The starting design is a 119-residue nanobody that meets its target, a phospholipase/carboxylesterase/thioesterase domain-containing protein from Chloroflexota, with its framework as well as its CDR loops.

Target sequence: MKAKQIQGRSLLYLAIEPDDFSPDNPLPLIILLHGFGASMADLASLSMAFKSEGYVFVFPNAPIPIQVGPGLSGYAWTPPRESGSDTEDSEERAEEALDTLFEEVMERYNVEPGNVLLGGFSQGGMMSYRCGLIRPDLFAGLIIMSSRVSSPDAIRDRLPEDRSQPIFVSHGTSDMMIPISGGRDSRDFLEAEGYTFEYHEYPMGHEITQQVLDDMVAWTNNVLPPGGQD

Starting design: EVQLVESGGGLVQPGGSLTLSCAASGSSISGYVMAWYRQAPGKKRELVAGINSGGVTLYMDSVKGRFTISRDNAKNSVYLQMNSLRAEDTAVYYCAAKRFGTPRGGYYWGQGTLVTVSS

This is the structural model for those sequences.
Amino acid sequence: MKAKQIQGRSLLYLAIEPDDFSPDNPLPLIILLHGFGASMADLASLSMAFKSEGYVFVFPNAPIPIQVGPGLSGYAWTPPRESGSDTEDSEERAEEALDTLFEEVMERYNVEPGNVLLGGFSQGGMMSYRCGLIRPDLFAGLIIMSSRVSSPDAIRDRLPEDRSQPIFVSHGTSDMMIPISGGRDSRDFLEAEGYTFEYHEYPMGHEITQQVLDDMVAWTNNVLPPGGQD
Amino acid sequence: EVQLVESGGGLVQPGGSLTLSCAASGSSISGYVMAWYRQAPGKKRELVAGINSGGVTLYMDSVKGRFTISRDNAKNSVYLQMNSLRAEDTAVYYCAAKRFGTPRGGYYWGQGTLVTVSS
């Protein structure tokens, strides 16, 4: 597998490809969105848990720079609450940037609708719900890690009639950043809206443990099997 | 909490080689994803290579075939063998430790070591 940094039309992103990848032999695509204050490289190590050469991975960099240390930039999908920005407007701008990215990367890797997984961690999970629940034609499933549905009433009004989209949800019972109640409220939302999904609670904080990875990879293998040969 | 100290940077001619070392203390690195990042003058910090706890490696395309990341959990250390160095490899190189798959709040950084590739 090899990694490339690419300046896209809307977003910078990291792409991880098989060494001999060709668009003439397209692979399933996995897109993972990082959390607040992280960057496009943050979730890149998760690619190493999947079957080698079986997928293309894309890790978009969120558009809003955040200072996280000396000489270090982190990034966010929406500005910090104290900035005074309207949350709905900033979520719409992030969604538009992501929609442009989805079109671009599917064209680049010659991926058909329905052969893409979308997922994210924390704030990236909120954006995955926002962008992914409304596009079951595009996304074969959603991966939601340590997150919540940020605007359930607004999202409910946008939901498609097709509620068969698979969803994998993980959450830590000791999560101090997004309390377990946020995960459970989102579970209850998905149940009420008629989704079939996997919901898993783990004895962990705001993190992704090896058990989460093992369960997520097993779910992924079933929902969007890896491409290519042995 | 893990602390990281890089060493092995210096001045080298194009085509030369350097080995960077990252010594960890405070905690074992055996449960961490280890990585090397670099920051060239006027640029943002970028990933160079990563290695998970099982020894699976990932390289940026710009360094693949020239650089080799390795880890020695018994010595609590990570290495970057840099061969066929080019002027564009000039940067401050940082060792990073991240708990396996933990994106936010799990990053520990070293102070960096300068690599200069110049004739």

All structures and changes in binding described here are predictions, not measurements. Numbering is sequential along each chain and follows no antibody scheme.

A helical stretch of the target lies under the CDRs. Binder Lys98 and Tyr107 rest against its Asp42, Val33 against its Ser45, and Asn52 and Val56 against its Met48. Alongside, binder Tyr59 and Asp61 make main-chain hydrogen bonds with Ala3 in a target strand. Binder Leu58 and Met60 cover nearby strand residues, including Ile16 and Leu14, and Lys64 forms a salt bridge with target Asp19. Framework Arg45 and Trp109 meet Leu72 in a target loop, while Lys44 hydrogen-bonds to target Tyr75.

## Variant 1: Gly105Ser

Gly105Ser, in CDR3, is predicted to be tolerated, and the starting design remains the running best. Neither glycine nor serine holds a lasting contact with the target. Binder Leu47 picks up target Ala41 and binder Phe100 picks up Ser45, but these additions bring no clear advantage.

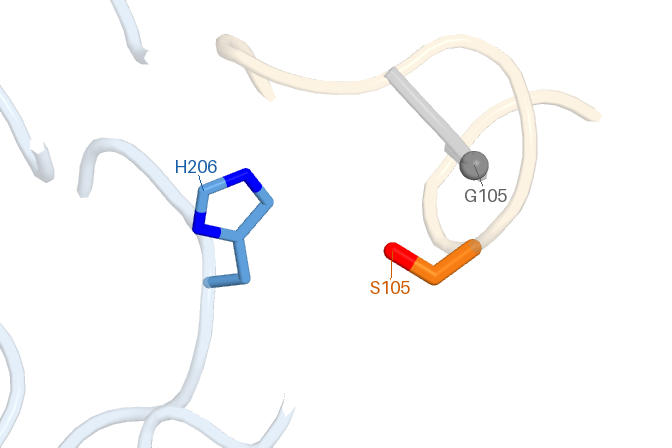
Gly105Ser is shown with target His206, with the old residue in gray, the new one in orange and the target in blue. In every panel, a dashed line is a polar contact in that particular model; only those that persist from model to model count as bonds in the text.

## Variant 2: Leu58Val

The CDR2 replacement Leu58Val is predicted to destabilize the complex severely. Leucine lies against target Ile16, and with valine the model cannot place the binder reliably. Valine is also hydrophobic, but it is shorter and branches near the backbone, so it may lack the reach this surface needs.

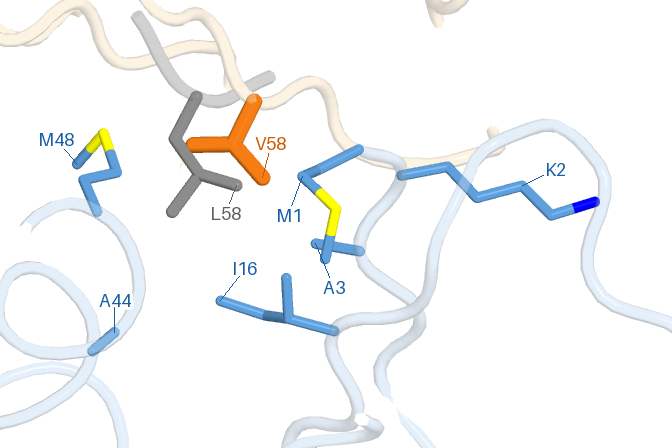
Leu58Val is shown with target residues including Ala3, Ile16, Ala44 and Met48.

## Variant 3: Tyr107His

Tyr107His leaves predicted binding about the same and is not kept. The smaller CDR3 ring gives up tyrosine's contact with target Asp42. Meanwhile, binder Phe100 gains packing against target Ser45 and a main-chain hydrogen bond with Ile208, which may offset the loss.

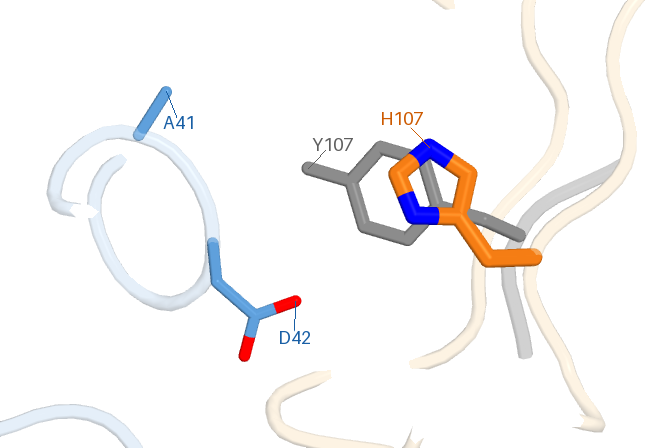
Tyr107His is shown with target Ala41 and Asp42.

## Variant 4: Val33Thr + Leu58Thr + Arg104Leu

The calculation strongly disfavors Val33Thr + Leu58Thr + Arg104Leu. Threonines put hydroxyl groups where nonpolar side chains met target Ser45 and Ile16, whereas Arg104 has no stable contact to lose. No dependable arrangement emerges. Shortening position 58 is a suspect, given Leu58Val, but the three effects cannot be separated.

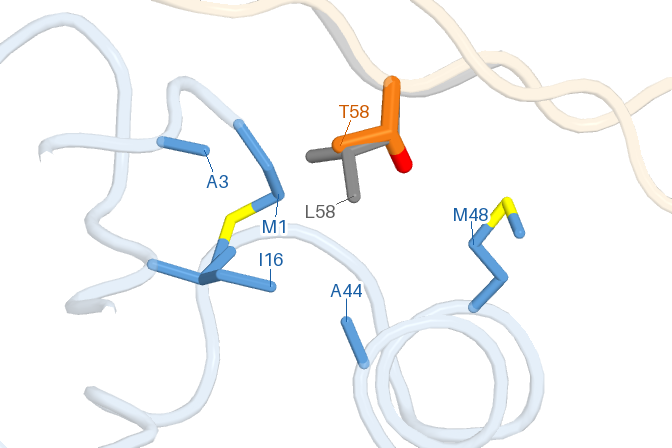
Leu58Thr, laid onto the earlier design's pose, is shown with target Ala3, Ile16 and Met48.

## Variant 5: Lys98Ser + Arg99Leu + Arg104Ala

With Lys98Ser + Arg99Leu + Arg104Ala, the nanobody is much less likely to bind, by the model. CDR3 loses three positive charges. Lys98 had hydrogen-bonded to the backbone of target Asp42, Arg99 had grazed Glu207, and Arg104 had no regular partner. Losing so much charge near acidic residues could be costly, but the variant's placement is too uncertain to show a cause.

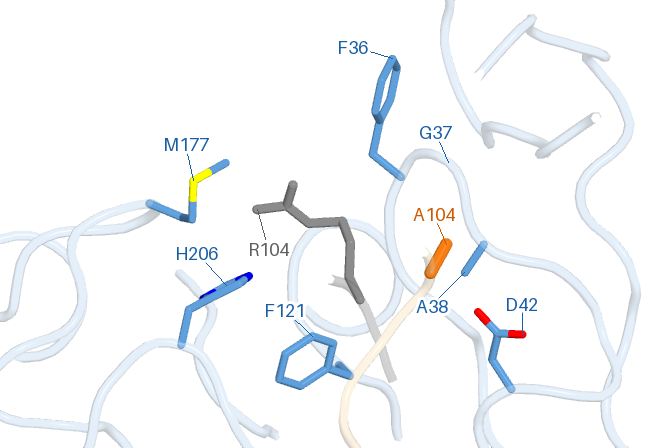
Arg104Ala is shown with target residues including Gly37, Asp42, Phe121 and His206.

## Variant 6: Asn52Asp + Leu58Thr + Tyr59His

Asn52Asp + Leu58Thr + Tyr59His, all in CDR2, is predicted to be very damaging. It puts a charge on a residue that touched target Met48, shortens the partner of Ile16, and changes the ring of the residue whose backbone pairs with Ala3. The model finds no convincing fit. Greater polarity probably suits this hydrophobic patch poorly, although no single replacement can be blamed.

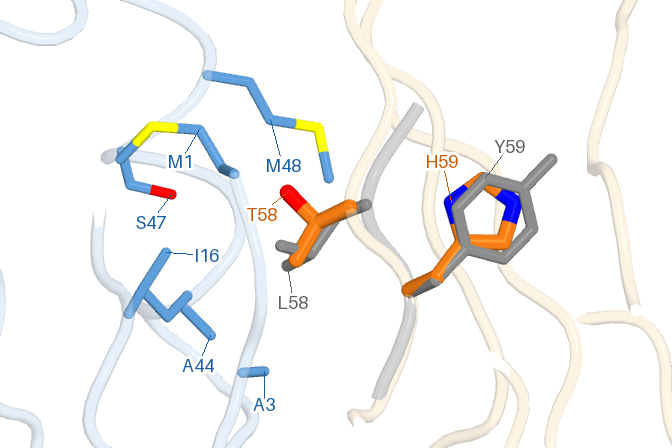
Leu58Thr and Tyr59His are shown with target Met1, Ala3, Ile16 and Met48.

## Variant 7: Asn52Ile

Asn52Ile is predicted to impair binding. Isoleucine still lies against target Met48, and binder Leu58 even adds a contact with target Met1, so the contacts do not explain the decline. A hydrophobic residue looks natural beside methionine, but asparagine's shape or polar amide may matter more here.

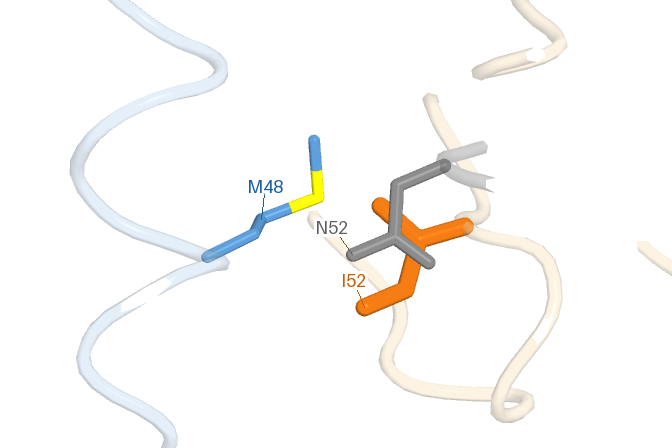
Asn52Ile is shown with target Met48.

## Variant 8: Thr57Val + Leu58Gly + Tyr107Phe

Thr57Val + Leu58Gly + Tyr107Phe is heavily disfavored by the calculation. Thr57, which only brushes target Met48, and Tyr107, which rests on Asp42, each lose a hydroxyl. Glycine removes the whole side chain facing target Ile16. The binder has no well-defined position afterward, which fits a need for Leu58 without isolating it.

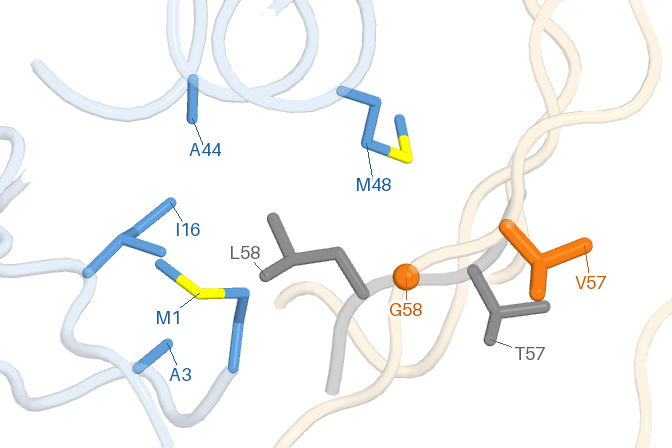
Leu58Gly and Thr57Val are shown with target Ile16, Ala44 and Met48.

## Variant 9: Arg104Ala

On its own, Arg104Ala is predicted to stabilize the complex greatly, and it becomes the running best. Where arginine had no persistent contact, Ala104 makes a main-chain hydrogen bond with target Gly37. Binder Gly101 also bonds through its backbone to target Asp42, while Phe100 settles against target Ser45 and Leu58 against Ala44.

The likely reading is that removing a long, charged side chain lets CDR3 bring its backbone closer. The same replacement was part of variant 5, so a disfavored combination can hide a useful change.

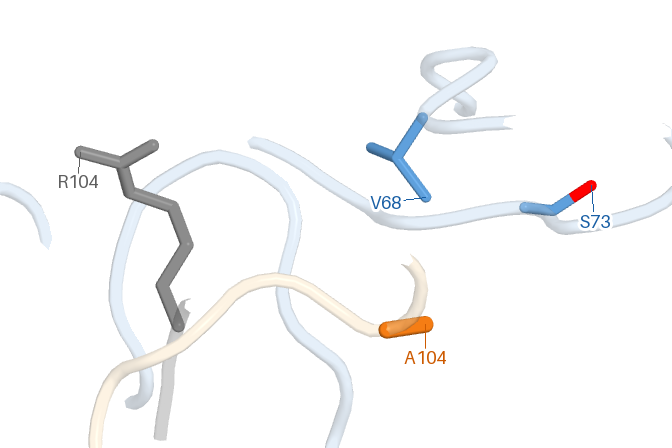
Arg104Ala is shown with target Val68 and Ser73, with the old binder laid onto the new pose.

## Variant 10: Tyr59Glu + Phe100Glu + Gly101Tyr

Added to the Ala104 design, Tyr59Glu + Phe100Glu + Gly101Tyr is predicted to impair binding sharply. In the running best, Phe100 sits among target Leu43, Ser45, Leu46 and Ile208, a largely nonpolar setting that should suit a carboxylate badly. The other replacements alter residues whose backbones bond to target Ala3 and Asp42. Any of these could contribute, and there is no reliable modelled complex to decide among them.

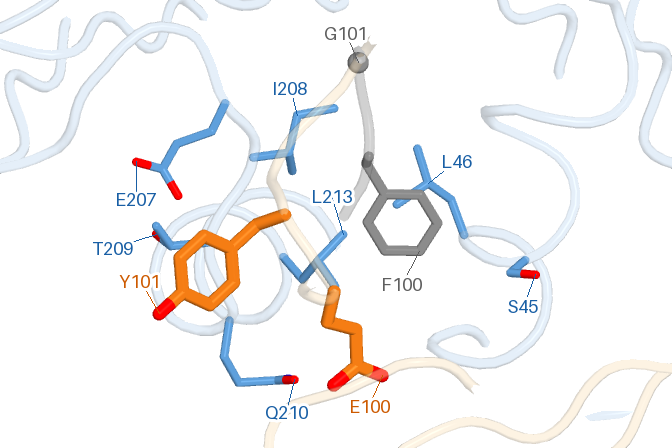
Gly101Tyr and Phe100Glu, laid onto the earlier design's pose, are shown with target Ser45, Leu46, Ile208 and Leu213.

## Variant 11: Asn52Val

The model makes the Asn52Val variant far less likely to bind. Valine keeps the contact with target Met48, but changes appear elsewhere. Binder Leu58 leaves target Ala44, Gly101 loses its bond to Asp42, and Phe100 exchanges target Leu43 for Leu213. Together with Asn52Ile, this suggests that nonpolar, beta-branched residues fit position 52 poorly.

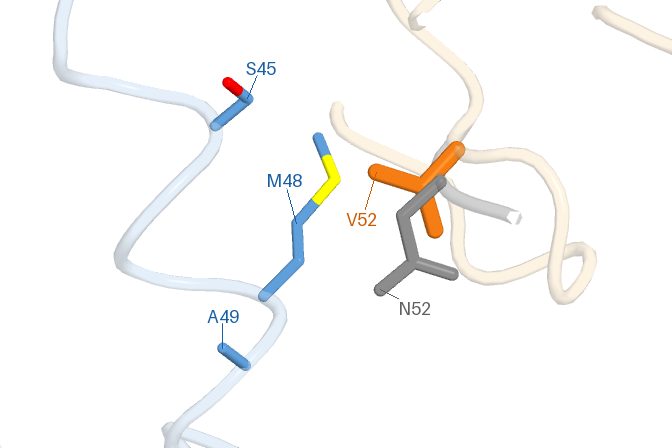
Asn52Val is shown with target Ser45, Met48 and Ala49.

## Variant 12: Gly54Asn + Lys98Gly + Phe100Tyr

Gly54Asn + Lys98Gly + Phe100Tyr is predicted to be advantageous, and all three join Ala104 in the running best. Position 54 has no lasting target contact before or after. Gly98 gives up the lysine's hydrogen bond, which in the Ala104 design goes to the backbone of target Ala41. Tyr100 keeps an aromatic ring against target Ser45 and Leu46 and reaches Leu213.

The wider interface adjusts too. Binder Lys44 now touches target Gly71, Arg45 pairs with that glycine's main chain, and Asn52 hydrogen-bonds to the backbone of target Met48. In exchange, binder Leu58, Gly101 and Pro103 lose their links to Ala44, Asp42 and Gly37, respectively. The gain can be credited only to the set.

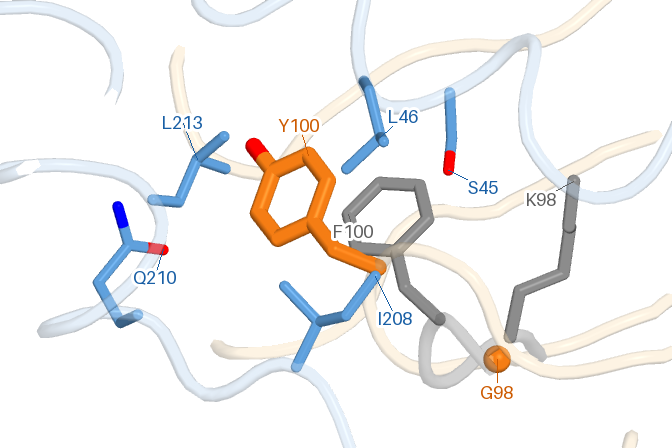
Phe100Tyr and Lys98Gly are shown with target Ser45, Leu46, Ile208 and Leu213, with the old binder laid onto the new pose.

## Variant 13: Pro103Tyr

Pro103Tyr, in CDR3, is predicted to destabilize the complex markedly. Proline rests on target Ala38, whereas tyrosine meets Phe36 and Gly37. The framework contacts with target Gly71 disappear, as does the backbone hydrogen bond that Ala104 by now makes to target Asp42. A bulky ring without proline's constraint probably reshapes the loop at the expense of those interactions.

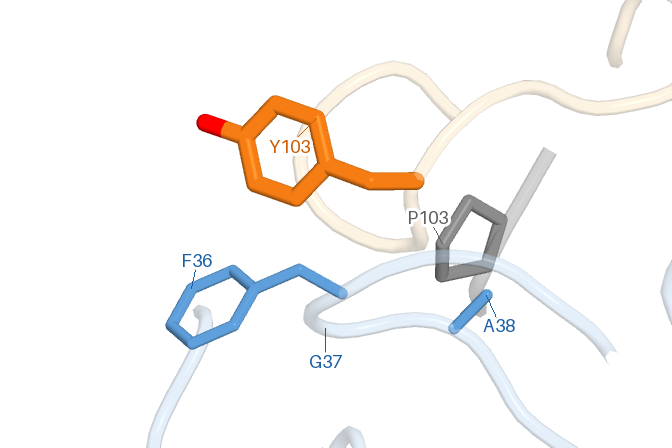
Pro103Tyr is shown with target Phe36, Gly37 and Ala38, with the old binder laid onto the new pose.

## Variant 14: Ile51Gly

The calculation is essentially indifferent to Ile51Gly, which is not carried forward. Either residue only skims target Met48, so the interface has little to lose. This position usually points into a nanobody's core, however, and unchanged predicted binding does not guarantee a stable fold.

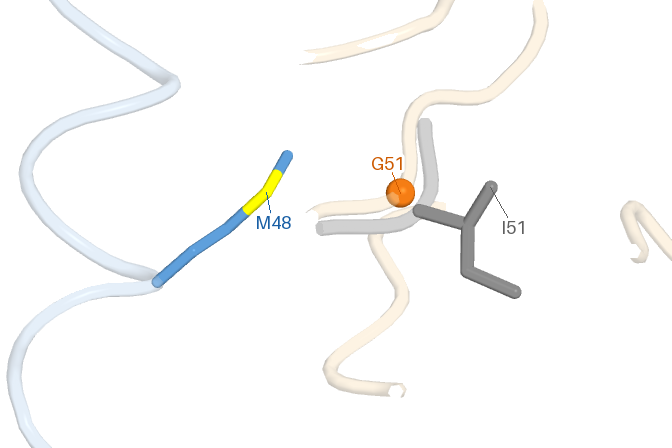
Ile51Gly is shown with target Met48.

## Variant 15: Val33Ile

Val33Ile, in CDR1, is predicted to be tolerated, leaving the running best unchanged. Both side chains lie against target Ser45. There appears to be room for the extra carbon, but it finds no new partner.

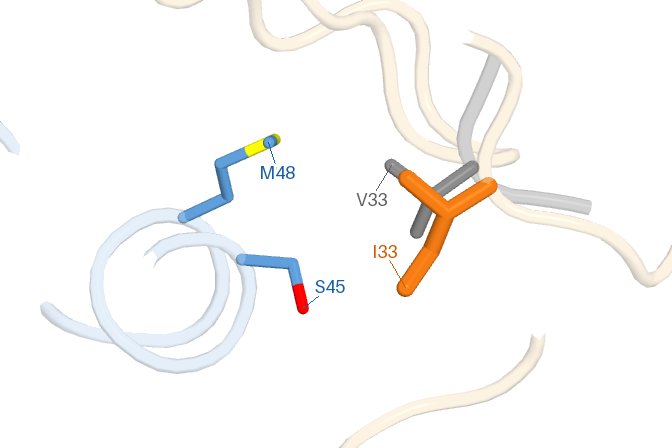
Val33Ile is shown with target Ser45 and Met48.

## Variant 16: Gly105Ser

Made on the current running best, Gly105Ser is predicted to improve binding and is kept. Glycine lightly touches target Leu72, and serine brushes both Leu72 and Val68. Such faint contacts hardly explain the gain. The same replacement was neutral in the starting design, so serine may steady a loop conformation that matters only after the intervening changes.

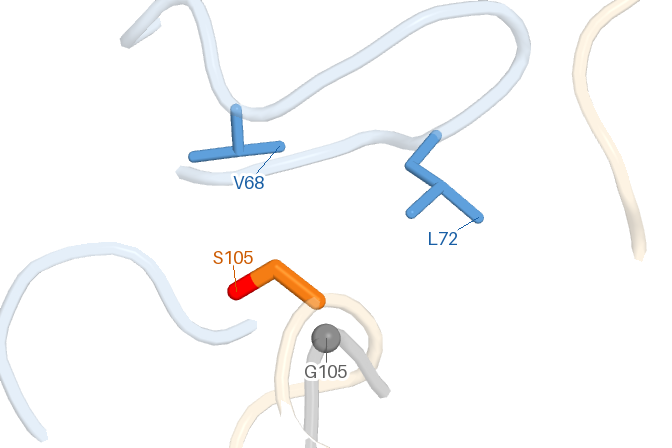
Gly105Ser is shown with target Val68 and Leu72.

## Variant 17: Ala104Gly

Ala104Gly is predicted to be highly damaging and is discarded. The backbone hydrogen bond to target Asp42 fades to a glancing contact. Binder Arg45 also loses its bond with target Gly71, although Lys44 regains one to Tyr75. Since alanine is favored over both arginine and glycine, the position seems to need a small residue that still restrains the backbone.

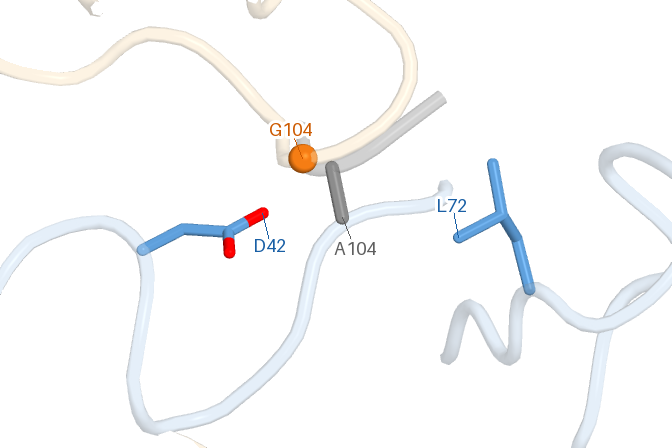
Ala104Gly is shown with target Asp42 and Leu72.

## The final design and what the target wants

The best design overall is variant 16, carrying Gly54Asn + Lys98Gly + Phe100Tyr + Arg104Ala + Gly105Ser. The calculation strongly favors it over the start and models its interface with confidence.

Final design: EVQLVESGGGLVQPGGSLTLSCAASGSSISGYVMAWYRQAPGKKRELVAGINSNGVTLYMDSVKGRFTISRDNAKNSVYLQMNSLRAEDTAVYYCAAGRYGTPASGYYWGQGTLVTVSS

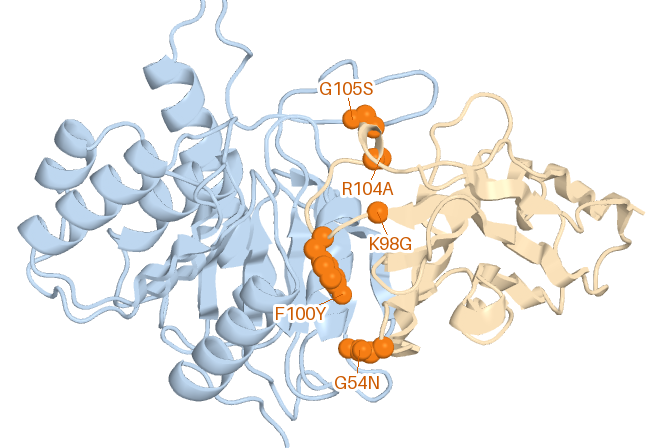
The whole final complex is shown with the target in pale blue, the binder in pale orange and the side chains that differ from the start as orange spheres.

The predictions favor a binder that spans the target's Asp42 to Met48 stretch and holds the strand and loop on its flanks. Binder Tyr59 and Asp61 pair with the backbone of target Ala3, Lys64 bridges to Asp19, and Lys44, Arg45 and Trp109 engage Gly71 and Leu72. Those framework residues were never varied, so their importance is inferred from the structure alone.

In CDR2, the model prefers leucine at 58, with enough hydrophobic reach for target Ile16 and Met48, and asparagine at 52, which can both pack against Met48 and bond to its backbone. In CDR3, it favors an aromatic ring at 100 against target Leu46, Ile208 and Leu213, proline at 103, and alanine at 104, whose backbone joins Tyr107 in bonding to target Asp42. Serine at 105 is favored in the remodelled loop, while position 33 accepts valine or isoleucine.

The predictions argue against shortening Leu58, placing valine or isoleucine at 52, putting tyrosine at 103, or using arginine or glycine at 104. Acidic residues at 52 or 100 also look unpromising beside the target's hydrophobic patches, although they were tried only in combinations.